Recognition of a Rieske-type ferredoxin by a nanobody: a case study

The target is a 2Fe-2S Rieske-type ferredoxin from Methanocella, possibly one domain of a longer protein. Ferredoxins of this type are electron carriers whose iron-sulfur cluster is held by two cysteines and two histidines. The binder is a nanobody, a single antibody domain of 123 residues. Everything below was computed, not measured: the structures are models, and the verdicts on binding are a model's own judgement of the interface.

Target sequence: MVYTKVAKTADIQPGTIKGFVIDGKKIAVANVDGQFFSIEDSCPHQKQPLSQGMMMGNVVMCLYHGYRVDLTTGESLNTANERVKTYPAKVEGDDILIDV

Starting nanobody: QVQLVETGGGLVQAGGSLRLSCVASGGTSSIITVGWFRQAPGKERDFVAGILTKLGNTYYQDSVKGRFTISRDNAKNTVYLQMNSLKPEDTAVYYCKAVITTSSSRVYYDDVWGRGTLVTVSS

The predicted pose of the binder on its target:
């Protein structure tokens, strides 16, 4: 378990998502109503970054084919039993940390 | 760098139409996607429509399909939301959002929000 600081809480406002490269991995970090969630930044369908998509509450939608992923669980809303990898996220002070 | 300004909001009767404009300035070549969101009082900000700026793919929230159209004018760096058959439940502050590329090797996409424009639909 190795937590890495990725951003300040103020850098990712509620309803926004950003793409990061951490230890060579593309990771999307989203603020869902003041809680931070991190997932693999790759749409399962065509590997497009989810961080370029649009958030709808706890869901992000990739605009290439309308693929939707639940940010809190990593689950696909389009394909049963398909999910993206999630990473634990926490806040310490004003730092966002993820366990990559 | 990238700044977004929404215009076109106002008061309109149910069944009417409005066109919102999202004018982008500063570093506009970095814009990948643009979306419209809306926030009614006491509600969370909700997705309305989005567009891929280069490919032109568009997507809509189910409640607005067939009534709203997102489009882009590349020469004006402007994204539009044409809103037809407006209903009182469409009353909200409408925000545009852009996803941009960054120059950072660590943070490769970020977003920019406009300040919003109020749409009020009266019965």
């Amino acid at each position: 378990m190795v937590y890495t600081k990725v951003a300040k809480t103020a850098d990712i406002q509620p309803g926004t998502i950003k793409g990061f490269v951490i230890d060579g991995k593309k990771i999307a970090v989203a603020n869902v109503d003041g809680q931070f969630f991190s997932i693999e930044d790759s749409c399962p369908h065509q590997k497009q970054p989810l961080s370029q998509g649009m958030m709808m509450g706890n869901v992000v939608m990739c605009l290439y084919h309308g693929y939707r992923v639940d940010l809190t669980t990593g689950e696909s809303l389009n394909t049963a039993n398909e999910r993206v990898k999630t990473y634990p996220a926490k806040v310490e002070g004003d730092d966002i940390l993820i366990d990559v | 760098q990238v700044q977004l300004v929404e215009t076109g909001g106002g008061l309109v009767q149910a069944g009417g139409s409005l066109r919102l404009s999202c004018v982008a300035s500063g570093g506009t070549s970095s814009i990948i996607t643009v979306g419209w969101f809306r926030q009614a009082p006491g509600k969370e900000r909700d997705f309305v429509a989005g567009i891929l700026t280069k490919l032109g793919n568009t997507y809509y929230q189910d409640s607005v399909k067939g009534r709203f159209t997102i489009s882009r004018d590349n020469a004006k760096n402007t994204v539009y939301l044409q809103m037809n058959s407006l209903k009182p439940e469409d009353t909200a502050v409408y925000y545009c959002k852009a996803v941009i590329t960054t120059s950072s090797s660590r943070v490769y996409y970020d977003d920019v929000w406009g300040r919003g424009t109020l749409v009020t639909v009266s019965s």

Residues are numbered sequentially along each chain as shown, not by an antibody scheme.

The modelled site on the target has two halves. One is a strand, K18 to V21, with V6, K26 and D41 close by. The nanobody's third loop (CDR3) lay along it: binder R106 and Y108 paired backbone to backbone with target V21 and G19, Y109 also paired with G19, and D110 formed a salt bridge with K18. The other half is a largely greasy surface made of the target's M54, M56, M61, L63 and Y64. Binder framework residues F37 and F47 covered the methionines, while CDR2 residues L52, L55, N57 and Y59 met L63, Y64, H65 and G66. Between the halves, the target's P49, S51 and Q52 met binder T33, V99 and Y109.

The first mutant was L55E, in CDR2. In the parent, binder L55 lay against the ring of target Y64. The mutation was predicted to be tolerated, with affinity essentially unchanged. E55 stayed against Y64 and added a hydrogen bond to it, while binder Y59 lost its bond to the backbone of target L63. The gain and the loss may have cancelled. The parent was kept.

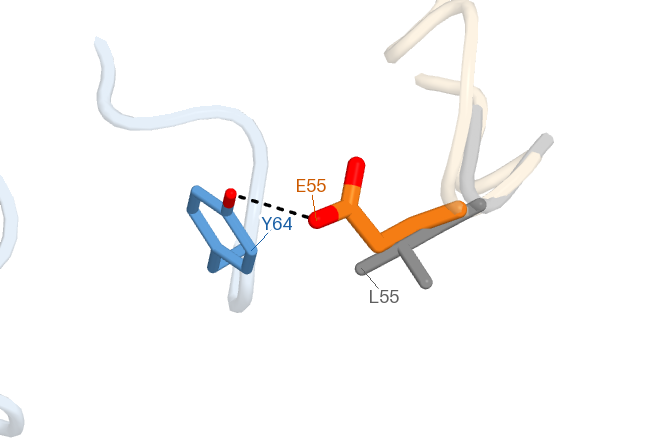
Close-up of L55E, with the old side chain in gray, the new one in orange and target residue Y64 in blue. Only one of the repeated predictions is pictured each time, with dashes for its possible hydrogen bonds; some don't hold up in repeat predictions, and the text doesn't count them.

Next came R106I, in CDR3. The side chain of R106 hydrogen-bonded to the backbone of target V6, and its own backbone paired with V21. Predicted affinity again hardly moved. I106 kept the backbone pairing but lost the bond to V6, which suggests that this side-chain bond contributed little in the starting design. The parent stayed in place.

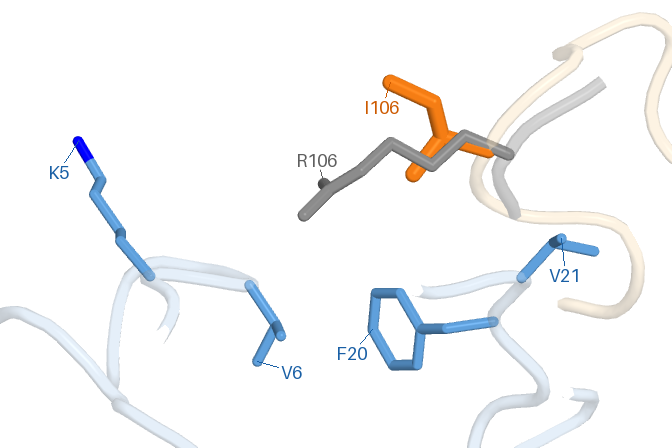
Close-up of R106I beside target residues K5, V6, F20 and V21.

The third mutant, Y59R, changed a CDR2 residue in the middle of the greasy half. The Y59 ring lay against target M61, L63, H65 and G66, and its side chain bonded to the backbone of L63 and G66. The mutation was predicted to be severely damaging. The model could not place the mutant reliably, so its contacts cannot be described. A plausible reason is that a charged, flexible arginine is a poor substitute for an aromatic ring beside M61 and L63. The parent was retained.

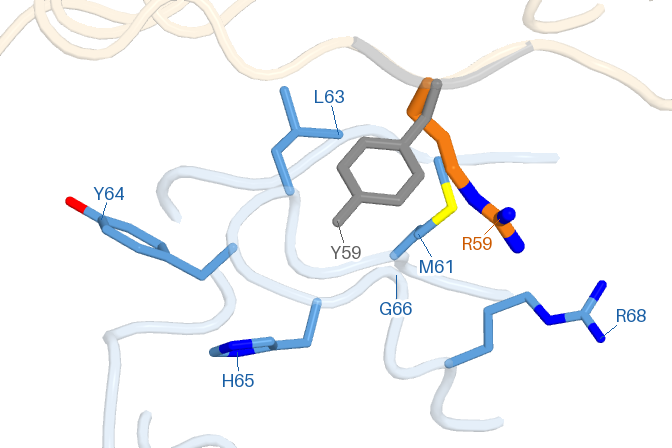
Close-up of Y59R, laid onto the earlier design's pose, with target residues M61, L63, Y64, H65, G66 and R68.

Y59H/R106N then altered two positions already seen, with the parent contacts just described. The pair was predicted to be advantageous, by a clear margin, and the double mutant became the new parent. H59 reproduced every listed contact of the tyrosine. N106 kept the backbone pairing with target V21 but not the bond to V6. These contacts do not explain the gain, nor do they show which mutation supplied it.

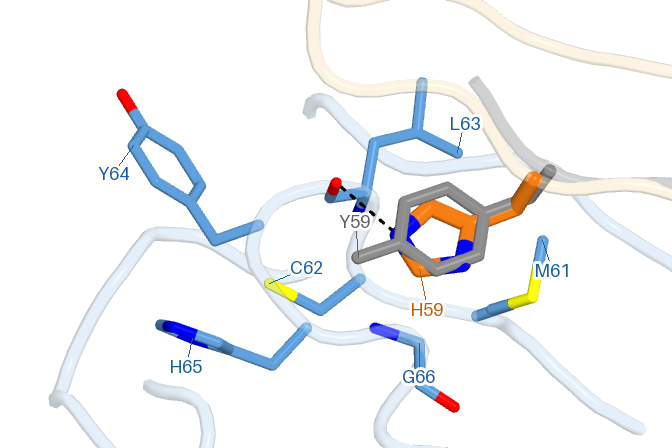
Close-up of Y59H at target residues M61, C62, L63, Y64, H65 and G66.

V107S followed, in CDR3, where V107 touched only target F20. Predicted affinity rose clearly, and the mutant became the parent. S107 lay against K18 and F20, and its side chain hydrogen-bonded to the backbone of G19. Elsewhere, binder D62 formed a salt bridge with target R68 and N106 moved onto F20, while the backbone pairings of N106 with V21 and Y109 with G19 disappeared, as did D110's packing against K18. The likeliest benefit is that a small polar side chain can bond to the strand's backbone, which valine's cannot.

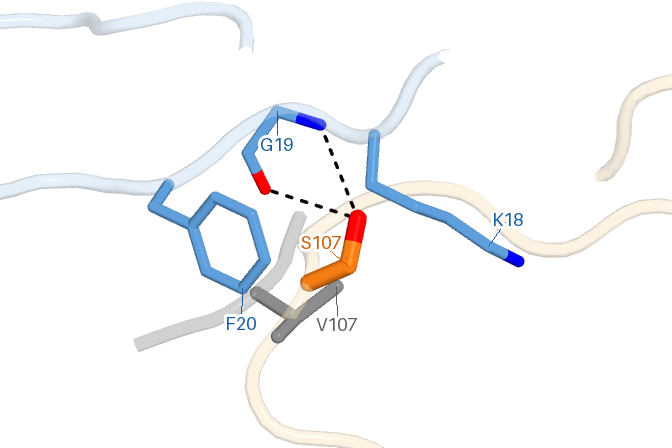
Close-up of V107S next to target residues K18, G19 and F20.

Y108W was made at the neighbouring position. Y108 was the busiest CDR3 residue: its backbone paired with target G19, its ring lay over G19, F20, V21 and K26, and it hydrogen-bonded to D41. The mutation was predicted to be strongly damaging, and the parent stood. W108 kept the G19 pairing and its contact with K26 and reached P49, but lost F20, V21 and the bond to D41. Binder K97 gained contact with M54, while D62, N106 and S107 lost their contacts with R68, F20 and K18 respectively. The bulkier ring probably could not settle where tyrosine had.

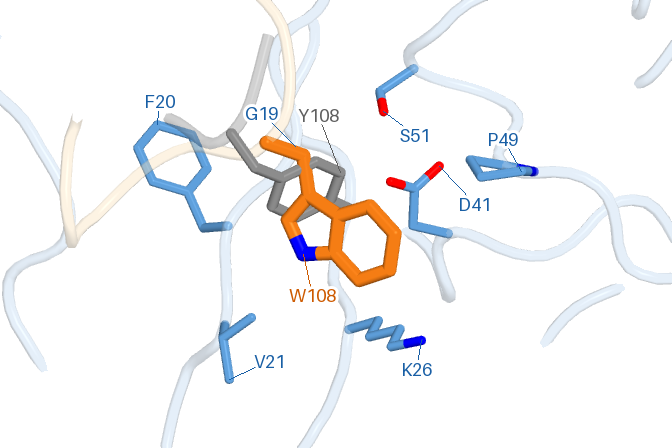
Close-up of Y108W among target residues G19, F20, V21, K26, D41, P49 and S51.

S107Q returned to the position that now held serine, in contact with target K18 and F20 and bonded to the backbone of G19. Predicted affinity fell sharply, so the parent was unchanged. Q107 touched only F20. N106 regained its backbone pairing with V21 and D110 its packing on K18, but the D62 to R68 salt bridge and N106's contact with F20 were lost. Although glutamine is also polar, its extra length probably prevented it from repeating serine's short bond.

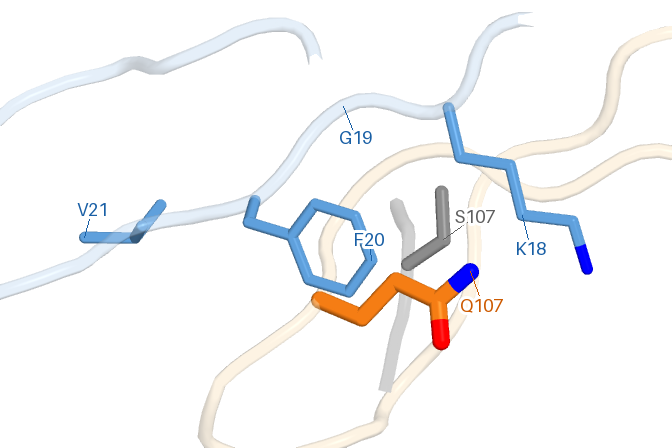
Close-up of S107Q with target residues K18, G19, F20 and V21.

I32L/L52Y joined a CDR1 mutation to one in CDR2. Binder I32 made only marginal contact with target Q52, and L52 lay against L63 and Y64. The pair was predicted to be strongly damaging, and the parent was kept. L32 behaved like I32. Y52 held L63 and Y64 and even added packing and a hydrogen bond to Q52, while the D62 to R68 salt bridge was lost. The contacts do not account for so large a fall, and the two mutations were not tested apart.

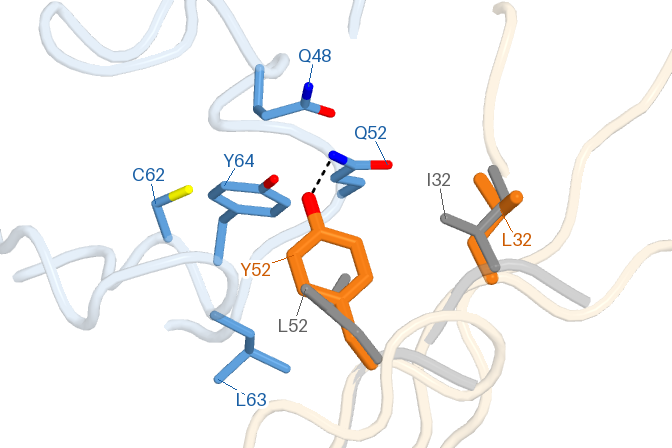
Close-up of L52Y and I32L near target residues Q48, Q52, C62, L63 and Y64.

N57L/Y109R changed CDR2 and CDR3 together. The side chain of N57 bonded to the backbone of target Y64, and Y109 lay against P49, S51 and Q52. Predicted affinity dropped steeply, leaving the parent as it was. L57 packed against Y64 without the hydrogen bond, which leucine's side chain cannot make, and R109 retained only S51. The D62 salt bridge and S107's contact with K18 also went. Both positions lost something, so the blame cannot be divided.

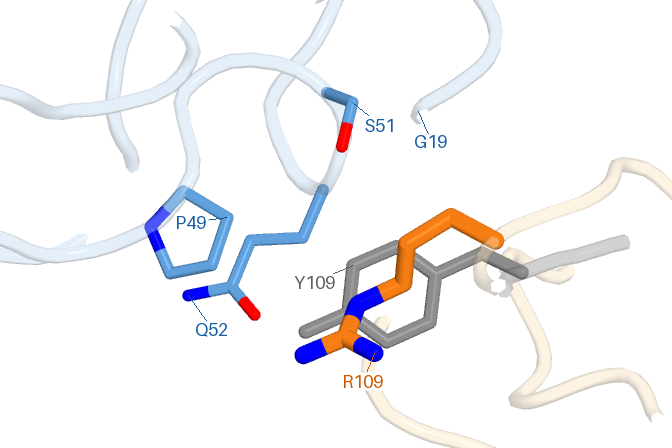
Close-up of Y109R with target residues G19, P49, S51 and Q52.

Y108M/Y109G replaced both tyrosines at the centre of CDR3. In the parent, Y108 covered target G19, F20, V21 and K26 and bonded to D41, while Y109 sat on P49, S51 and Q52. The double mutant was predicted to be badly damaged, and the parent survived. No trustworthy placement emerged for it. Losing two aromatic side chains at once probably removed much of the loop's hold, though the share of each is unknown.

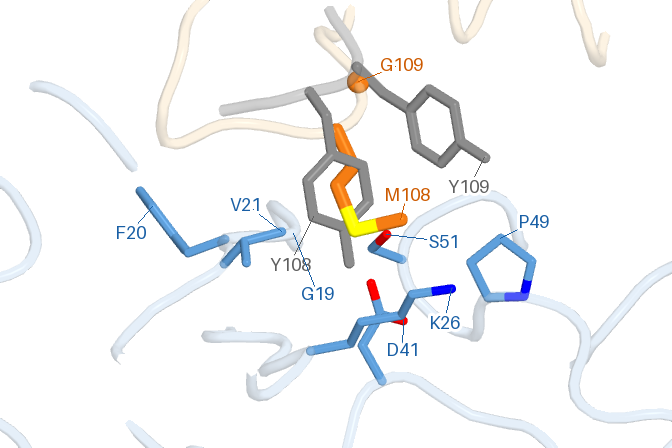
Close-up of Y108M and Y109G with target residues G19, F20, V21, K26, D41, P49 and S51.

S107K placed a long, positively charged side chain where serine touched target K18 and F20 and bonded to the backbone of G19. The mutation was predicted to be highly damaging, and the parent remained. Its binding pose was too uncertain to read contacts from. Repulsion from the target's K18 may have added to the problem of length suggested by glutamine.

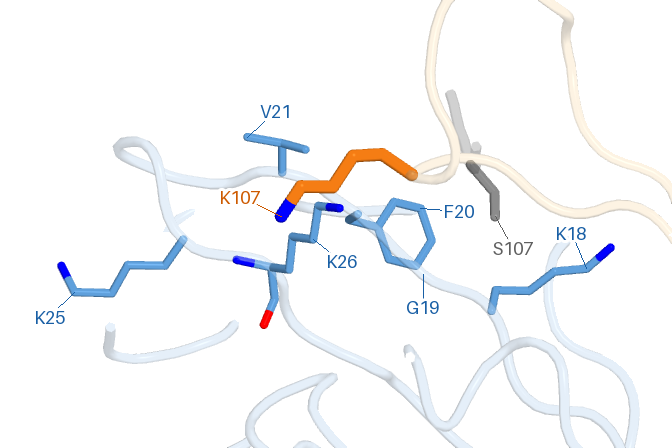
Close-up of S107K, laid onto the earlier design's pose, with target residues K18, G19, F20, V21, K25 and K26.

H59Y restored the original CDR2 residue, alone, in the current parent. H59 lay against target M61, L63, H65 and G66 and bonded to the backbone of L63 and G66. Predicted affinity fell by a large margin, and histidine stayed. Y59 kept all of these contacts and added bonds to the backbone of Y64 and H65; only the D62 to R68 salt bridge was lost. The contact list therefore offers no clear reason. What the mutant does isolate is a strong predicted preference for histidine over tyrosine in this background.

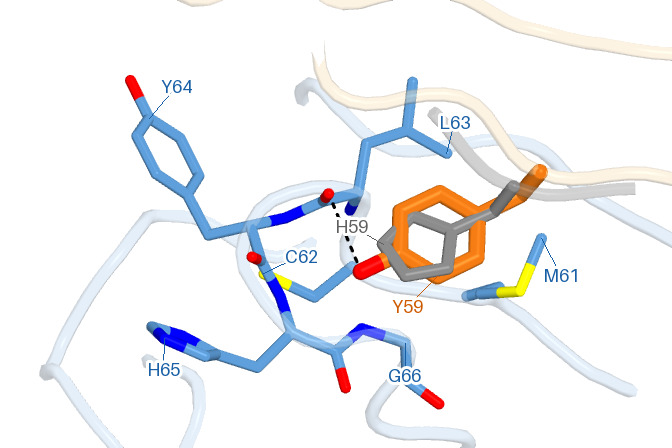
Close-up of H59Y around target residues M61, C62, L63, Y64, H65 and G66.

H59Y/D111R repeated that mutation with another at the end of CDR3, where D111 only grazed target T16 and K18. The combination was predicted to be severely damaging, and the parent held. The mutant could not be positioned with any confidence. H59Y was already damaging alone, so the effect of D111R is hidden, although an arginine near K18 would bring like charges together.

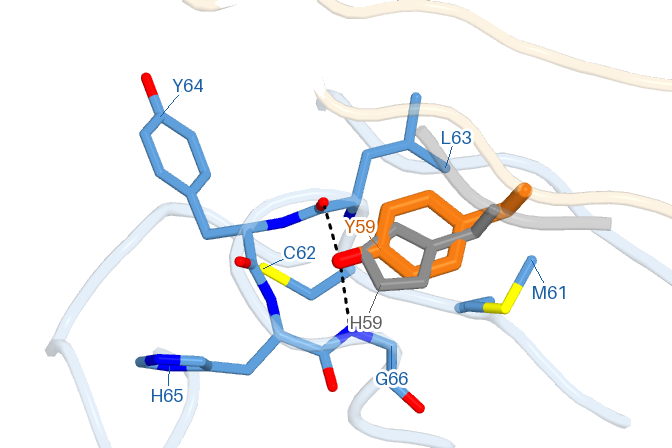
Close-up of H59Y with target residues M61, C62, L63, Y64, H65 and G66.

N57R/D111N again paired CDR2 with CDR3. N57 bonded to the backbone of target Y64, and D111 had only its slight contact with T16 and K18. The pair was predicted to be tolerated, with no real change, and was not carried forward. R57 kept the bond to the backbone of Y64, lay against that residue and bonded to H65, while N111 bonded to the backbone of I17. Against this, L52 lost L63, S107 lost K18, and D62 lost R68. New polar contacts may have paid for the old ones.

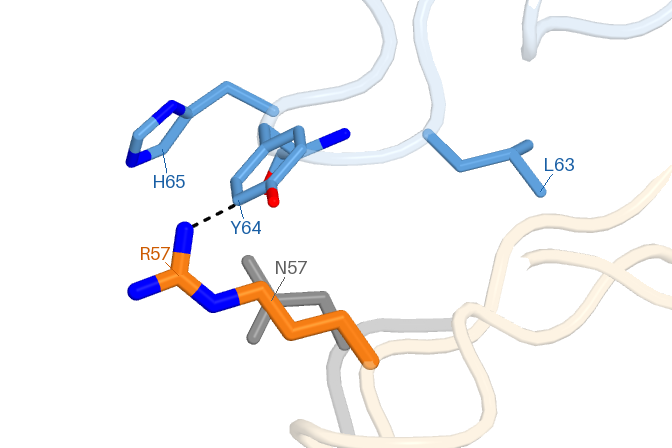
Close-up of N57R beside target residues L63, Y64 and H65.

N57M/H59Y altered two CDR2 residues, N57 with its bond to the backbone of target Y64 and H59 with its contacts to M61, L63, H65 and G66. Predicted affinity fell heavily, and the parent was retained. M57 packed against Y64 but lost the hydrogen bond. Y59 kept M61, L63 and G66 without either backbone bond, and the D62 to R68 salt bridge was gone. Since H59Y was damaging by itself, the part played by methionine cannot be judged.

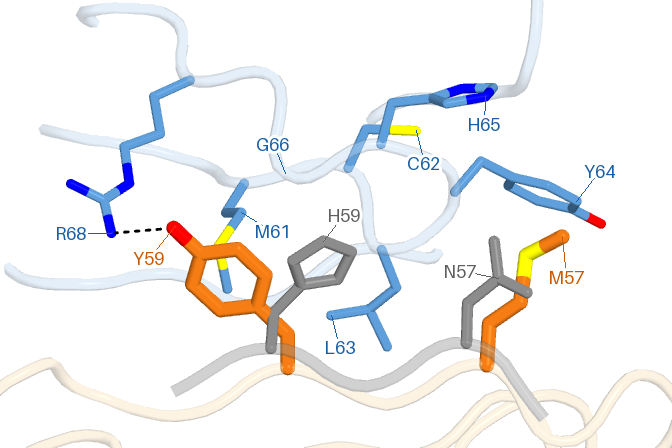
Close-up of H59Y and N57M with target residues M61, C62, L63, Y64, H65, G66 and R68.

S107E tested a negative charge at the serine that met target K18, F20 and the backbone of G19. It was predicted to be strongly damaging, and the parent was left unaltered. E107 merely brushed G19, and Y108 lost its backbone pairing with that residue. N106 lost F20 and D62 lost R68, while K97 gained M54. Even a charge opposite to that of K18 did not help, so length is the more likely common fault of glutamine, lysine and glutamate here.

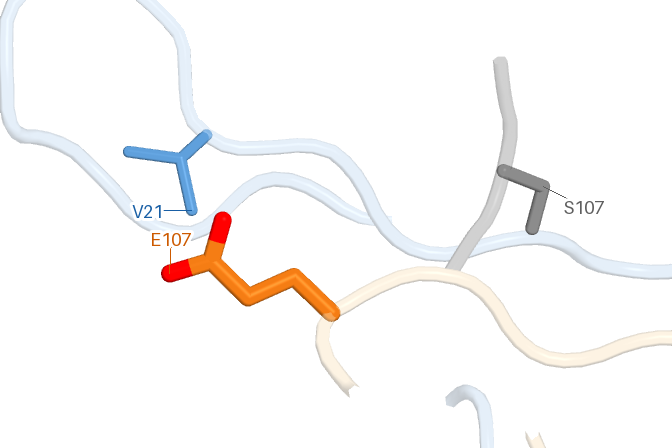
Close-up of S107E, with the old binder laid onto the new pose, near target residue V21.

Y109N changed the CDR3 tyrosine that lay against target P49, S51 and Q52. The mutation was predicted to be advantageous, by a clear margin, and the mutant replaced its parent. N109 gave up that packing, and its side chain hydrogen-bonded to the backbone of G19 and S51. The D62 to R68 salt bridge was absent, so the gain did not depend on it. A compact polar side chain probably suits this spot because it can bond to the backbone on both sides.

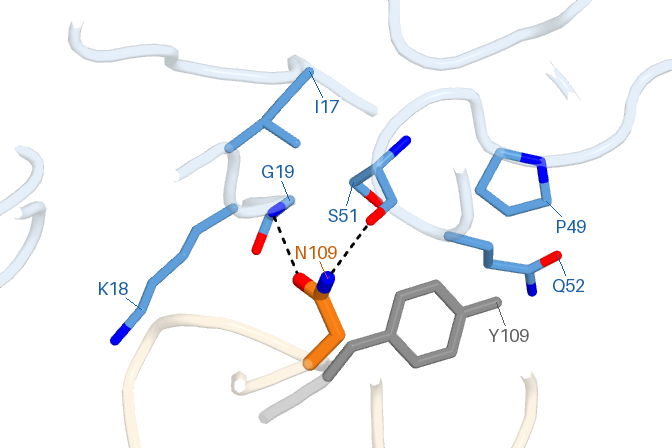
Close-up of Y109N among target residues I17, K18, G19, P49, S51 and Q52.

This last mutant was the best design overall, with predicted affinity far above that of the start. It carries Y59H, R106N, V107S and Y109N.

Final nanobody: QVQLVETGGGLVQAGGSLRLSCVASGGTSSIITVGWFRQAPGKERDFVAGILTKLGNTHYQDSVKGRFTISRDNAKNTVYLQMNSLKPEDTAVYYCKAVITTSSSNSYNDDVWGRGTLVTVSS

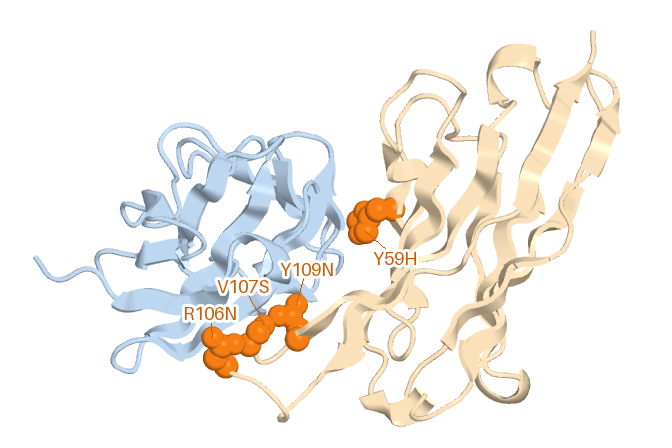
The whole final complex, with the target in pale blue, the binder in pale orange and the side chains that differ from the start as orange spheres.

Taken together, the predictions favor a binder that treats the two halves of this target differently. Along the strand, CDR3 needs small polar side chains that bond to the target's backbone: serine at 107, reaching G19, and asparagine at 109, reaching G19 and S51. Between them, Y108 should stay; its ring covers G19, F20, V21 and K26, and it bonds to D41. Tryptophan there was predicted to be damaging, as was methionine, though the latter was tested only alongside Y109G. Longer side chains at 107 are best avoided, whether neutral, positive or negative. Position 106 looks more forgiving: isoleucine was tolerated, and asparagine came in with a favorable pair. In the final model N106 bonds to the backbone of V6 and lies on F20, while D110 keeps its salt bridge with K18.

On the greasy half, F37, F47 and L52 cover M54, M56, M61, L63 and Y64. Histidine is favored at 59, where tyrosine and arginine were both predicted to be damaging, the arginine in the starting background. Position 57 seems to want a side chain that can bond to the backbone of Y64: arginine, which kept that bond, was tolerated together with D111N, whereas leucine and methionine lost it in damaging pairs whose partners may be to blame. Position 55 accepts leucine or glutamate. The salt bridge between D62 and R68 appears dispensable. The broader lesson is that more contacts did not guarantee a better prediction: H59Y added bonds and still fell far behind.